The site on this target, a HEAT repeat domain-containing protein from Puniceicoccales, is a broad, largely nonpolar stretch of helices bordered by lysines and glutamates. A binder has to cover the greasy middle while accommodating charges of both signs at the rim. All structures and outcomes here are computed, and experiments might tell a different story.

Target sequence: MNEFYESAKPILGFLAFALTAFTLFAGWKTMRNIKTIDRKSTEELKTIISDRKKQFTFGAAIEELKKRNEDYSEVLPHLLDMSTSKNKAERLIGWGVLDTNFPEITKEIEFDPMKPSKRALQLLASLKNTEANQSLLDNA

The starting design, a three-helix minibinder of 77 residues: STYEGIYKLIQKLANKYLDEINKKTDDKEIKSYAEKAVKAINEIAKSPFADSEFALMAAIFYLQYAELILDIVKAAN

The two are predicted to dock like this:
């Protein structure tokens, strides 16, 4: 038996309990809040997709803009920036939104948002400013 | 939808971590914690609240928990 494992197990057990408690709280909190994304103006939706602090809402805002046949391509520089962030959650959300809504960009890139290679980060950073990439993004 | 895409990414990564954990350890308790994380992610993704920011946060926390378990297993080897 590995002594390291025996020391880690109580910590993992406590974290599992804490995650369960947070998930129940998240369910309760969601039930008490009414999502009103469909009541927001197009201008408000575009503000959301330009604000990194609202990253958890990007998906809903993009879907509503799509429903209205409005342009959401302005989110793309933010998604590329998020995908290269030092923050794992930002990279995960940024890449997830990017892969879902701009698959023409992501299909040729091998990227792990949890543990990205330096090469992958350099490739994504270079995509922000290329004229060819910008043209592709505008037509997405 | 975009939320469905994000959850598919989270699930793909969580399953990858579980497979690596299963290959690197025979400790049943460690493996059960990883399995719990994957099951929780799947339950959140199927829930009627999957599109809420709190549900997405919870799924991401479970993914990071699975990653932590894999890091622990790698360190023990």
């Amino acid at each position: 038996m590995n002594e390291f494992y025996e020391s880690a197990k109580p910590i993992l057990g406590f974290l599992a309990f804490a995650l369960t408690a947070f998930t129940l709280f998240a369910g309760w909190k969601t039930m008490r809040n009414i999502k009103t994304i469909d009541r927001k103006s197009t201008e408000e939706l575009k503000t959301i997709i330009s604000d990194r602090k609202k990253q958890f809402t990007f998906g809903a805002a993009i879907e509503e803009l799509k429903k209205r046949n409005e342009d959401y391509s302005e989110v793309l520089p933010h998604l590329l920036d998020m995908s290269t962030s030092k923050n794992k959650a930002e990279r995960l959300i940024g890449w997830g939104v990017l892969d879902t809504n701009f698959p023409e960009i992501t299909k040729e890139i091998e990227f792990d948002p949890m543990k990205p290679s330096k090469r992958a980060l350099q490739l994504l950073a270079s995509l922000k400013n290329t004229e060819a990439n910008q043209s592709l993004l505008d037509n997405a | 939808s975009t939320y469905e895409g994000i959850y598919k990414l989270i699930q793909k990564l969580a399953n990858k971590y579980l497979d690596e954990i299963n290959k690197k350890t025979d400790d049943k308790e460690i493996k059960s914690y990883a399995e719990k994380a994957v099951k929780a992610i799947n339950e959140i993704a199927k829930s009627p609240f999957a599109d809420s920011e709190f549900a997405l946060m919870a799924a991401i926390f479970y993914l990071q928990y699975a990653e932590l378990i894999l890091d622990i297993v790698k360190a023990a080897n």

Mutations always refer to the binder.

## Candidate 1: I72L

I72L is flagged as a possible no-op for predicted affinity. In the binder's third helix, I72 rests against target F4, Y5, A8 and L12. Leucine, equally nonpolar but branched differently, keeps only F4 and L12, which appears to be enough. The starting design stays.

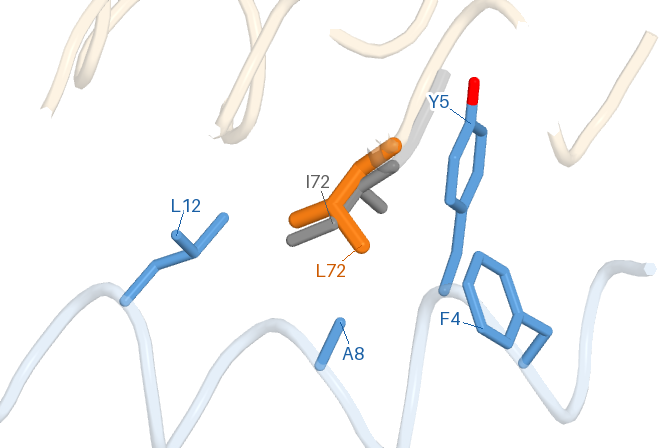
I72L beside target F4, Y5, A8 and L12, with the old side chain gray, the new one orange and target residues blue. Here and below, any dashes link polar atoms that lie close in one sampled model; some don't hold up in repeat predictions, and the text doesn't count them.

## Candidate 2: F49L/E67Y

Once F49L/E67Y is introduced, the design becomes a weaker binder in the model. Loop residue F49 covers target G27, T30 and M31, and the smaller leucine misses M31. In the third helix, Y67 stays against target M114 and K115 but cannot make the glutamate's salt bridge to target K88. Either loss could be responsible, and neither mutation is kept.

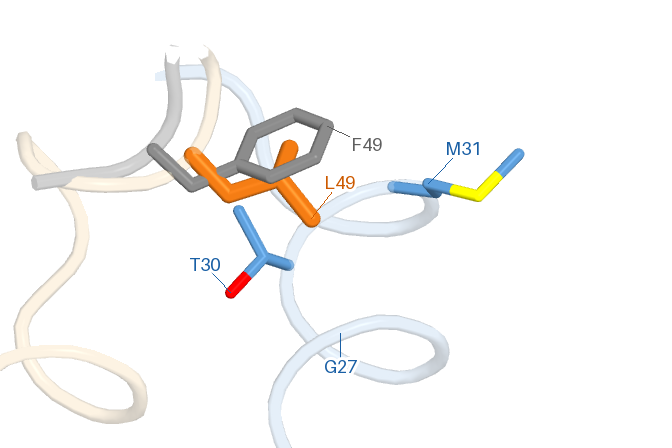
F49L near target G27, T30 and M31.

## Candidate 3: F49Y

F49Y versus the best design so far: weaker predicted binding. Tyrosine retains target G27 and T30 but, like leucine, loses M31, and binder S1 also leaves target E63. The added hydroxyl may sit poorly beside a methionine in this setting, and F49 stays.

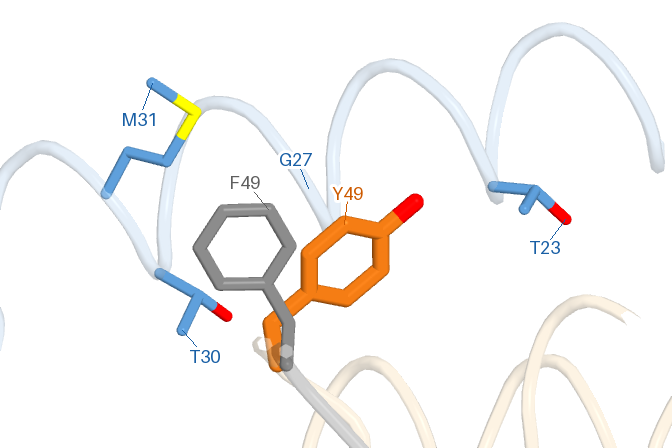
F49Y with target T23, G27, T30 and M31.

## Candidate 4: M57G/I69R

Within the binder, M57G/I69R does not appreciably alter predicted affinity. In the third helix, M57 lies against target F22 and F56, and I69 against target L12; neither replacement holds a lasting contact. The pose shifts: binder T2 gives up its hydrogen bonds to target E63 and meets I34 and A60, while binder I6 reaches target I93. These new contacts may offset the losses, so the original side chains are not necessarily idle. The pair is not kept.

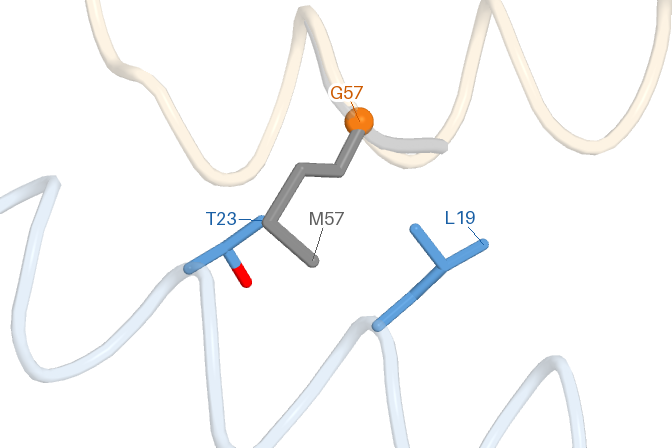
M57G near target L19 and T23, with the old binder laid onto the new pose.

## Candidate 5: Y3R

Y3R registers as a possible no-op for predicted affinity. Near the start of the first helix, neither tyrosine nor arginine engages the target consistently, so the swap appears to cost and gain nothing. Y3 stays.

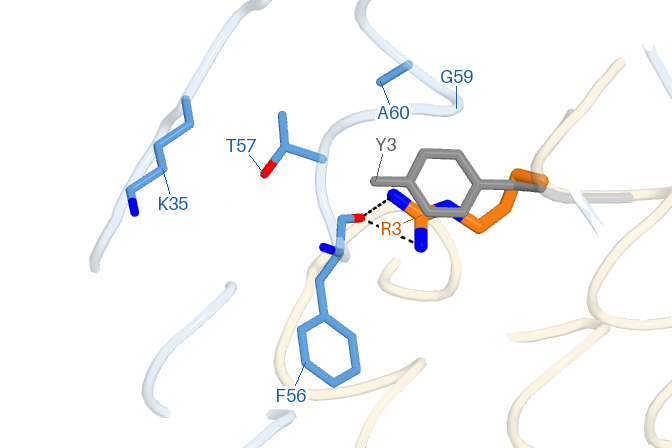
Y3R near target K35, F56, T57, G59 and A60.

## Candidate 6: E29D/F61R

With E29D/F61R in place, the design is predicted to bind more weakly. In the second helix, D29 preserves the salt bridge to target K9. In the third, R61 still meets target L19 and F22, but it brings a charge to a nonpolar patch that an aromatic ring suits well. That is the likelier cause, although the mutations are not tested separately. Both are dropped.

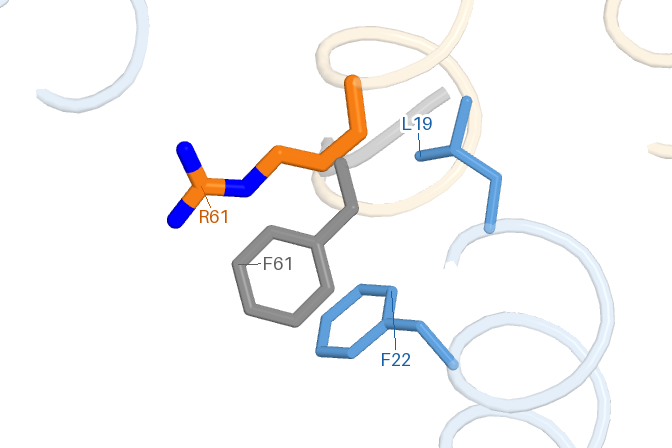
F61R against target L19 and F22.

## Candidate 7: A76L

A76L against the best design so far: equivalent in the model. At the end of the third helix, alanine and leucine both touch target F4 and Y5, while binder A75 loses F4 in the mutant. Extra nonpolar bulk finds no new partner and is not kept.

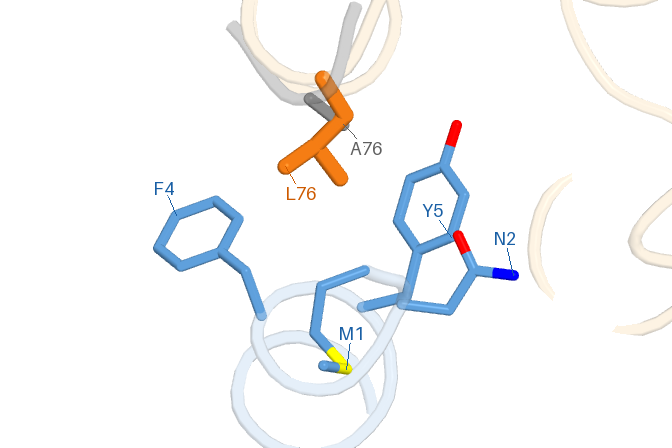
A76L beside target M1, N2, F4 and Y5.

## Candidate 8: L56M

The L56M change leaves computed affinity about where it was. Early in the third helix, L56 leans on target F56, which the more flexible methionine only grazes. A close fit here seems to contribute little, and L56 remains.

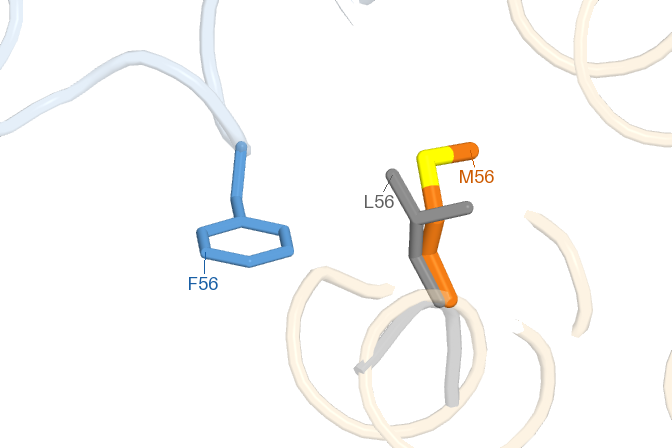
Binder mutation L56M next to target F56.

## Candidate 9: Y3E

Y3E is flagged for a predicted affinity gain. Where tyrosine has no lasting partner, glutamate settles against target G59 and accepts a hydrogen bond from the backbone of A60. Elsewhere, binder E53 gains a hydrogen bond to target T57, and binder E67 a salt bridge to target K115. These additions apparently outweigh the like charge of nearby target E63. The Y3E design becomes the best so far.

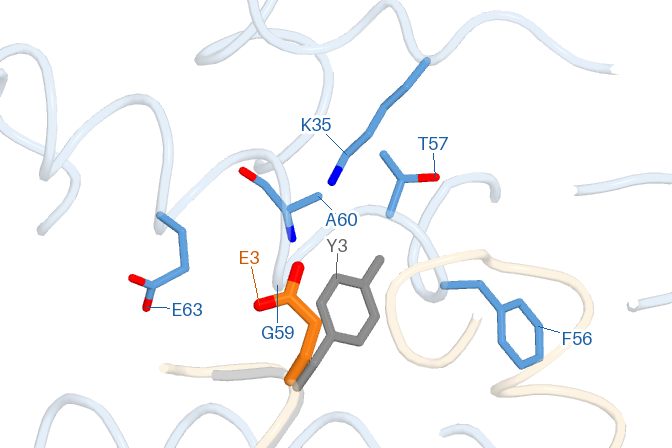
Y3E with target K35, F56, T57, G59, A60 and E63.

## Candidate 10: S1D/E3K

Once S1D/E3K is introduced, modelled binding weakens. At the binder's N-terminus, D1 replaces serine's contact with target E63 with an encounter between like charges. K3 cannot accept a backbone hydrogen bond and loses target G59 and A60, and the bond from binder E53 to target T57 also goes. Both mutations plausibly contribute, and the Y3E design stands.

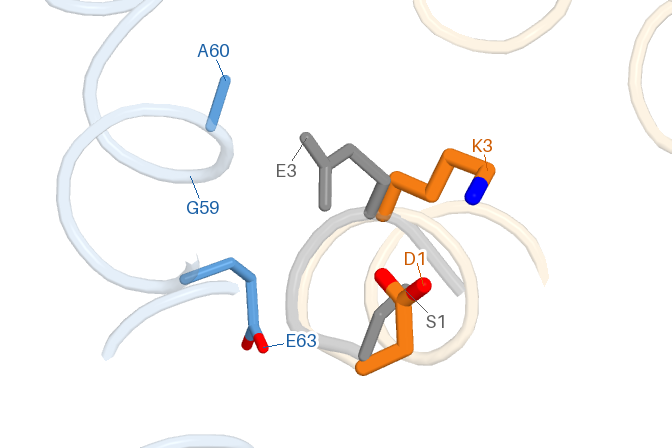
S1D/E3K near target G59, A60 and E63.

## Candidate 11: F54Y

F54Y compared with the best design so far: equivalent predicted binding. In the third helix, F54 touches target F25, A26 and K29. Tyrosine loses F25 but keeps the others, suggesting that this site has room for a hydroxyl without rewarding it. F54 stays.

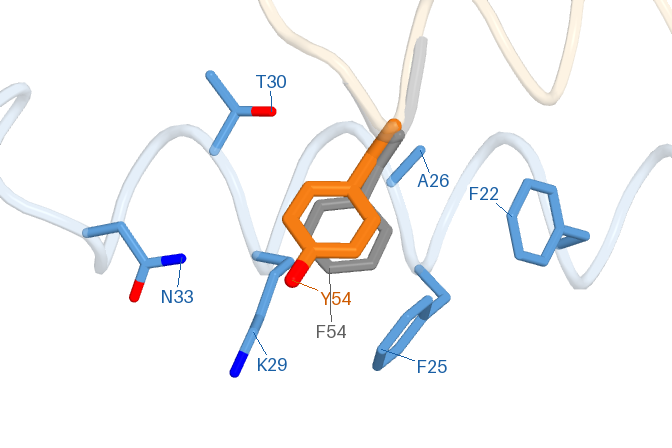
F54Y among target F22, F25, A26, K29, T30 and N33.

## Candidate 12: T2N

Within the binder, T2N decreases predicted affinity. At the start of the first helix, T2 hydrogen bonds to target E63 and N101 and nestles against G59, E63 and V97. Asparagine keeps the hydrogen bonds and G59 but trades the other close contacts for target T100, and binder E3 loses its hold on target G59 and A60. Threonine's compact, methyl-bearing shape may seat this end of the helix, so hydrogen bonding alone seems insufficient. T2 is retained.

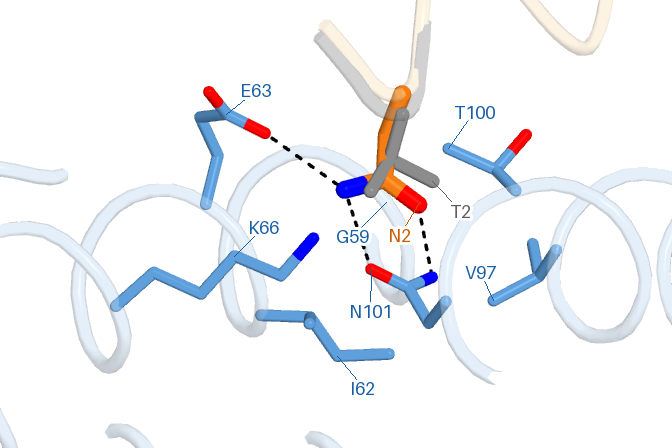
T2N among target G59, I62, E63, K66, V97, T100 and N101.

## Candidate 13: L68F

L68F reads as a possible no-op for computed affinity. In the third helix, L68 touches target L12, and the larger ring also reaches L15. Binder L9 meanwhile loses target W95, which may cancel any benefit. L68 stays.

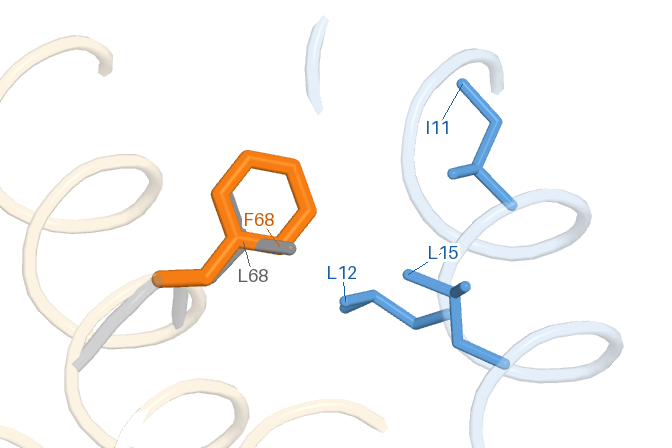
L68F beside target I11, L12 and L15.

## Candidate 14: I60V/A76K

With I60V/A76K introduced, the design becomes a tighter binder in the model. In the third helix, the smaller V60 keeps target F56 and L92 and releases I93, which binder L56 now reaches. K76 gives up target F4, stays against Y5 and adds a hydrogen bond to N2. Binder D27 also replaces binder T25 as the hydrogen-bond partner of target Y5. Lysine's long stem and polar tip may suit this edge, but neither mutation is isolated, so the credit belongs to the pair. Both join Y3E in the best design so far.

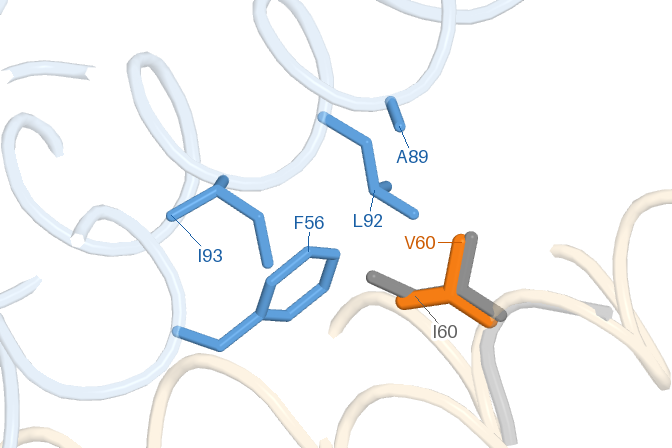
I60V with target F56, A89, L92 and I93.

## Candidate 15: Y33I/F49Y

Y33I/F49Y versus the best design so far: about equal in predicted affinity. In the second helix, Y33 spans target L12, G13 and A16, whereas isoleucine reaches only L12. Y49 keeps target T30 and again loses M31. Binder Y62 moves its hydrogen bonding from the backbone of target L19 and T20 to T23. The contacts do not explain why F49Y is tolerated here but not as a lone mutation of the starting design. Neither mutation is carried forward.

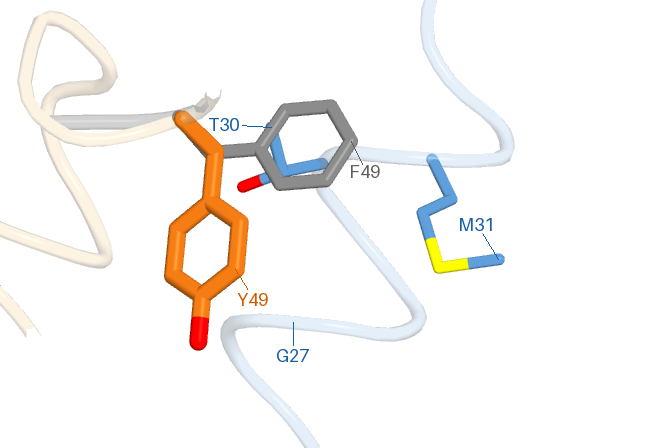
F49Y beside target G27, T30 and M31.

## Candidate 16: E3N/G5A

The E3N/G5A change does not noticeably alter predicted affinity. In the first helix, N3 only brushes target G59 and A60, losing the backbone hydrogen bond but also the repulsion from target E63. A5 firms up glycine's faint contact with target T100, while binder I6 loses target V97. Gains and losses may balance, so a negative charge at position 3 is not shown to be essential. The pair is not adopted.

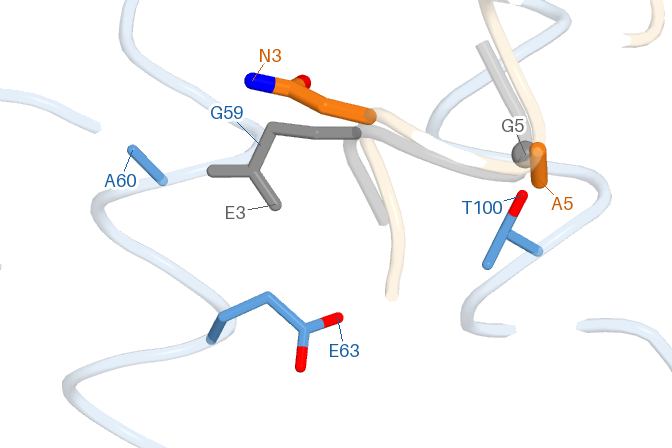
E3N/G5A near target G59, A60, E63 and T100.

## What the predictions favor

The best design overall is candidate 14, which carries Y3E/I60V/A76K. It has a confidently modelled interface and is predicted to bind far better than the starting design.

Final sequence: STEEGIYKLIQKLANKYLDEINKKTDDKEIKSYAEKAVKAINEIAKSPFADSEFALMAAVFYLQYAELILDIVKAKN

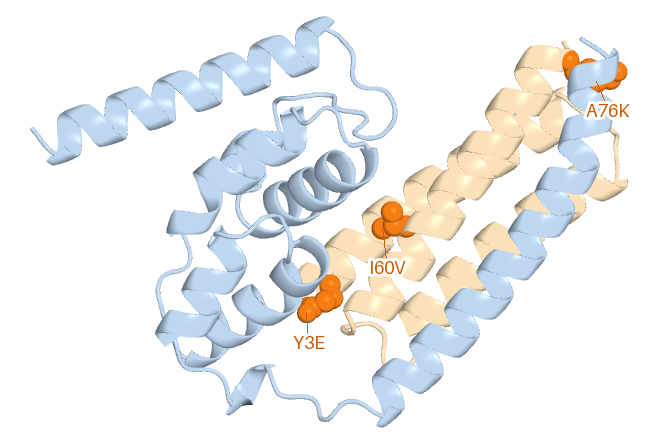
The final complex, with the target pale blue, the binder pale orange and the side chains that differ from the start as orange spheres.

The predictions favor a nonpolar center with well-placed polar groups around it. The binder's third helix carries much of the interface: M57 and F61 meet target F22, V60 and L63 meet target L92, and Y65, L68, I69 and I72 surround target L12. Keep this face largely hydrophobic and aromatic. Conservative swaps at binder positions 54, 56, 68 and 72 bring no predicted gain, and neither does leucine at 76.

At the rim, the model favors threonine at binder position 2 and glutamate at 3, where it can accept a hydrogen bond from the target backbone. It also favors lysine at 76, reaching target N2, together with valine at 60. Acidic binder residues 27, 29, 51, 67 and 71 pair with target K9, K35, K88 and K115, though their individual worth is untested. Phenylalanine is the safest choice at binder position 49, as the only residue tried there that reaches target M31.

Avoid asparagine at binder position 2, and be wary of tyrosine at 49, whose effect depends on its context. An acid at 1, lysine at 3, leucine at 49, arginine at 61 and loss of the acid at 67 also warrant caution, although each appears only within a pair of mutations predicted to weaken binding.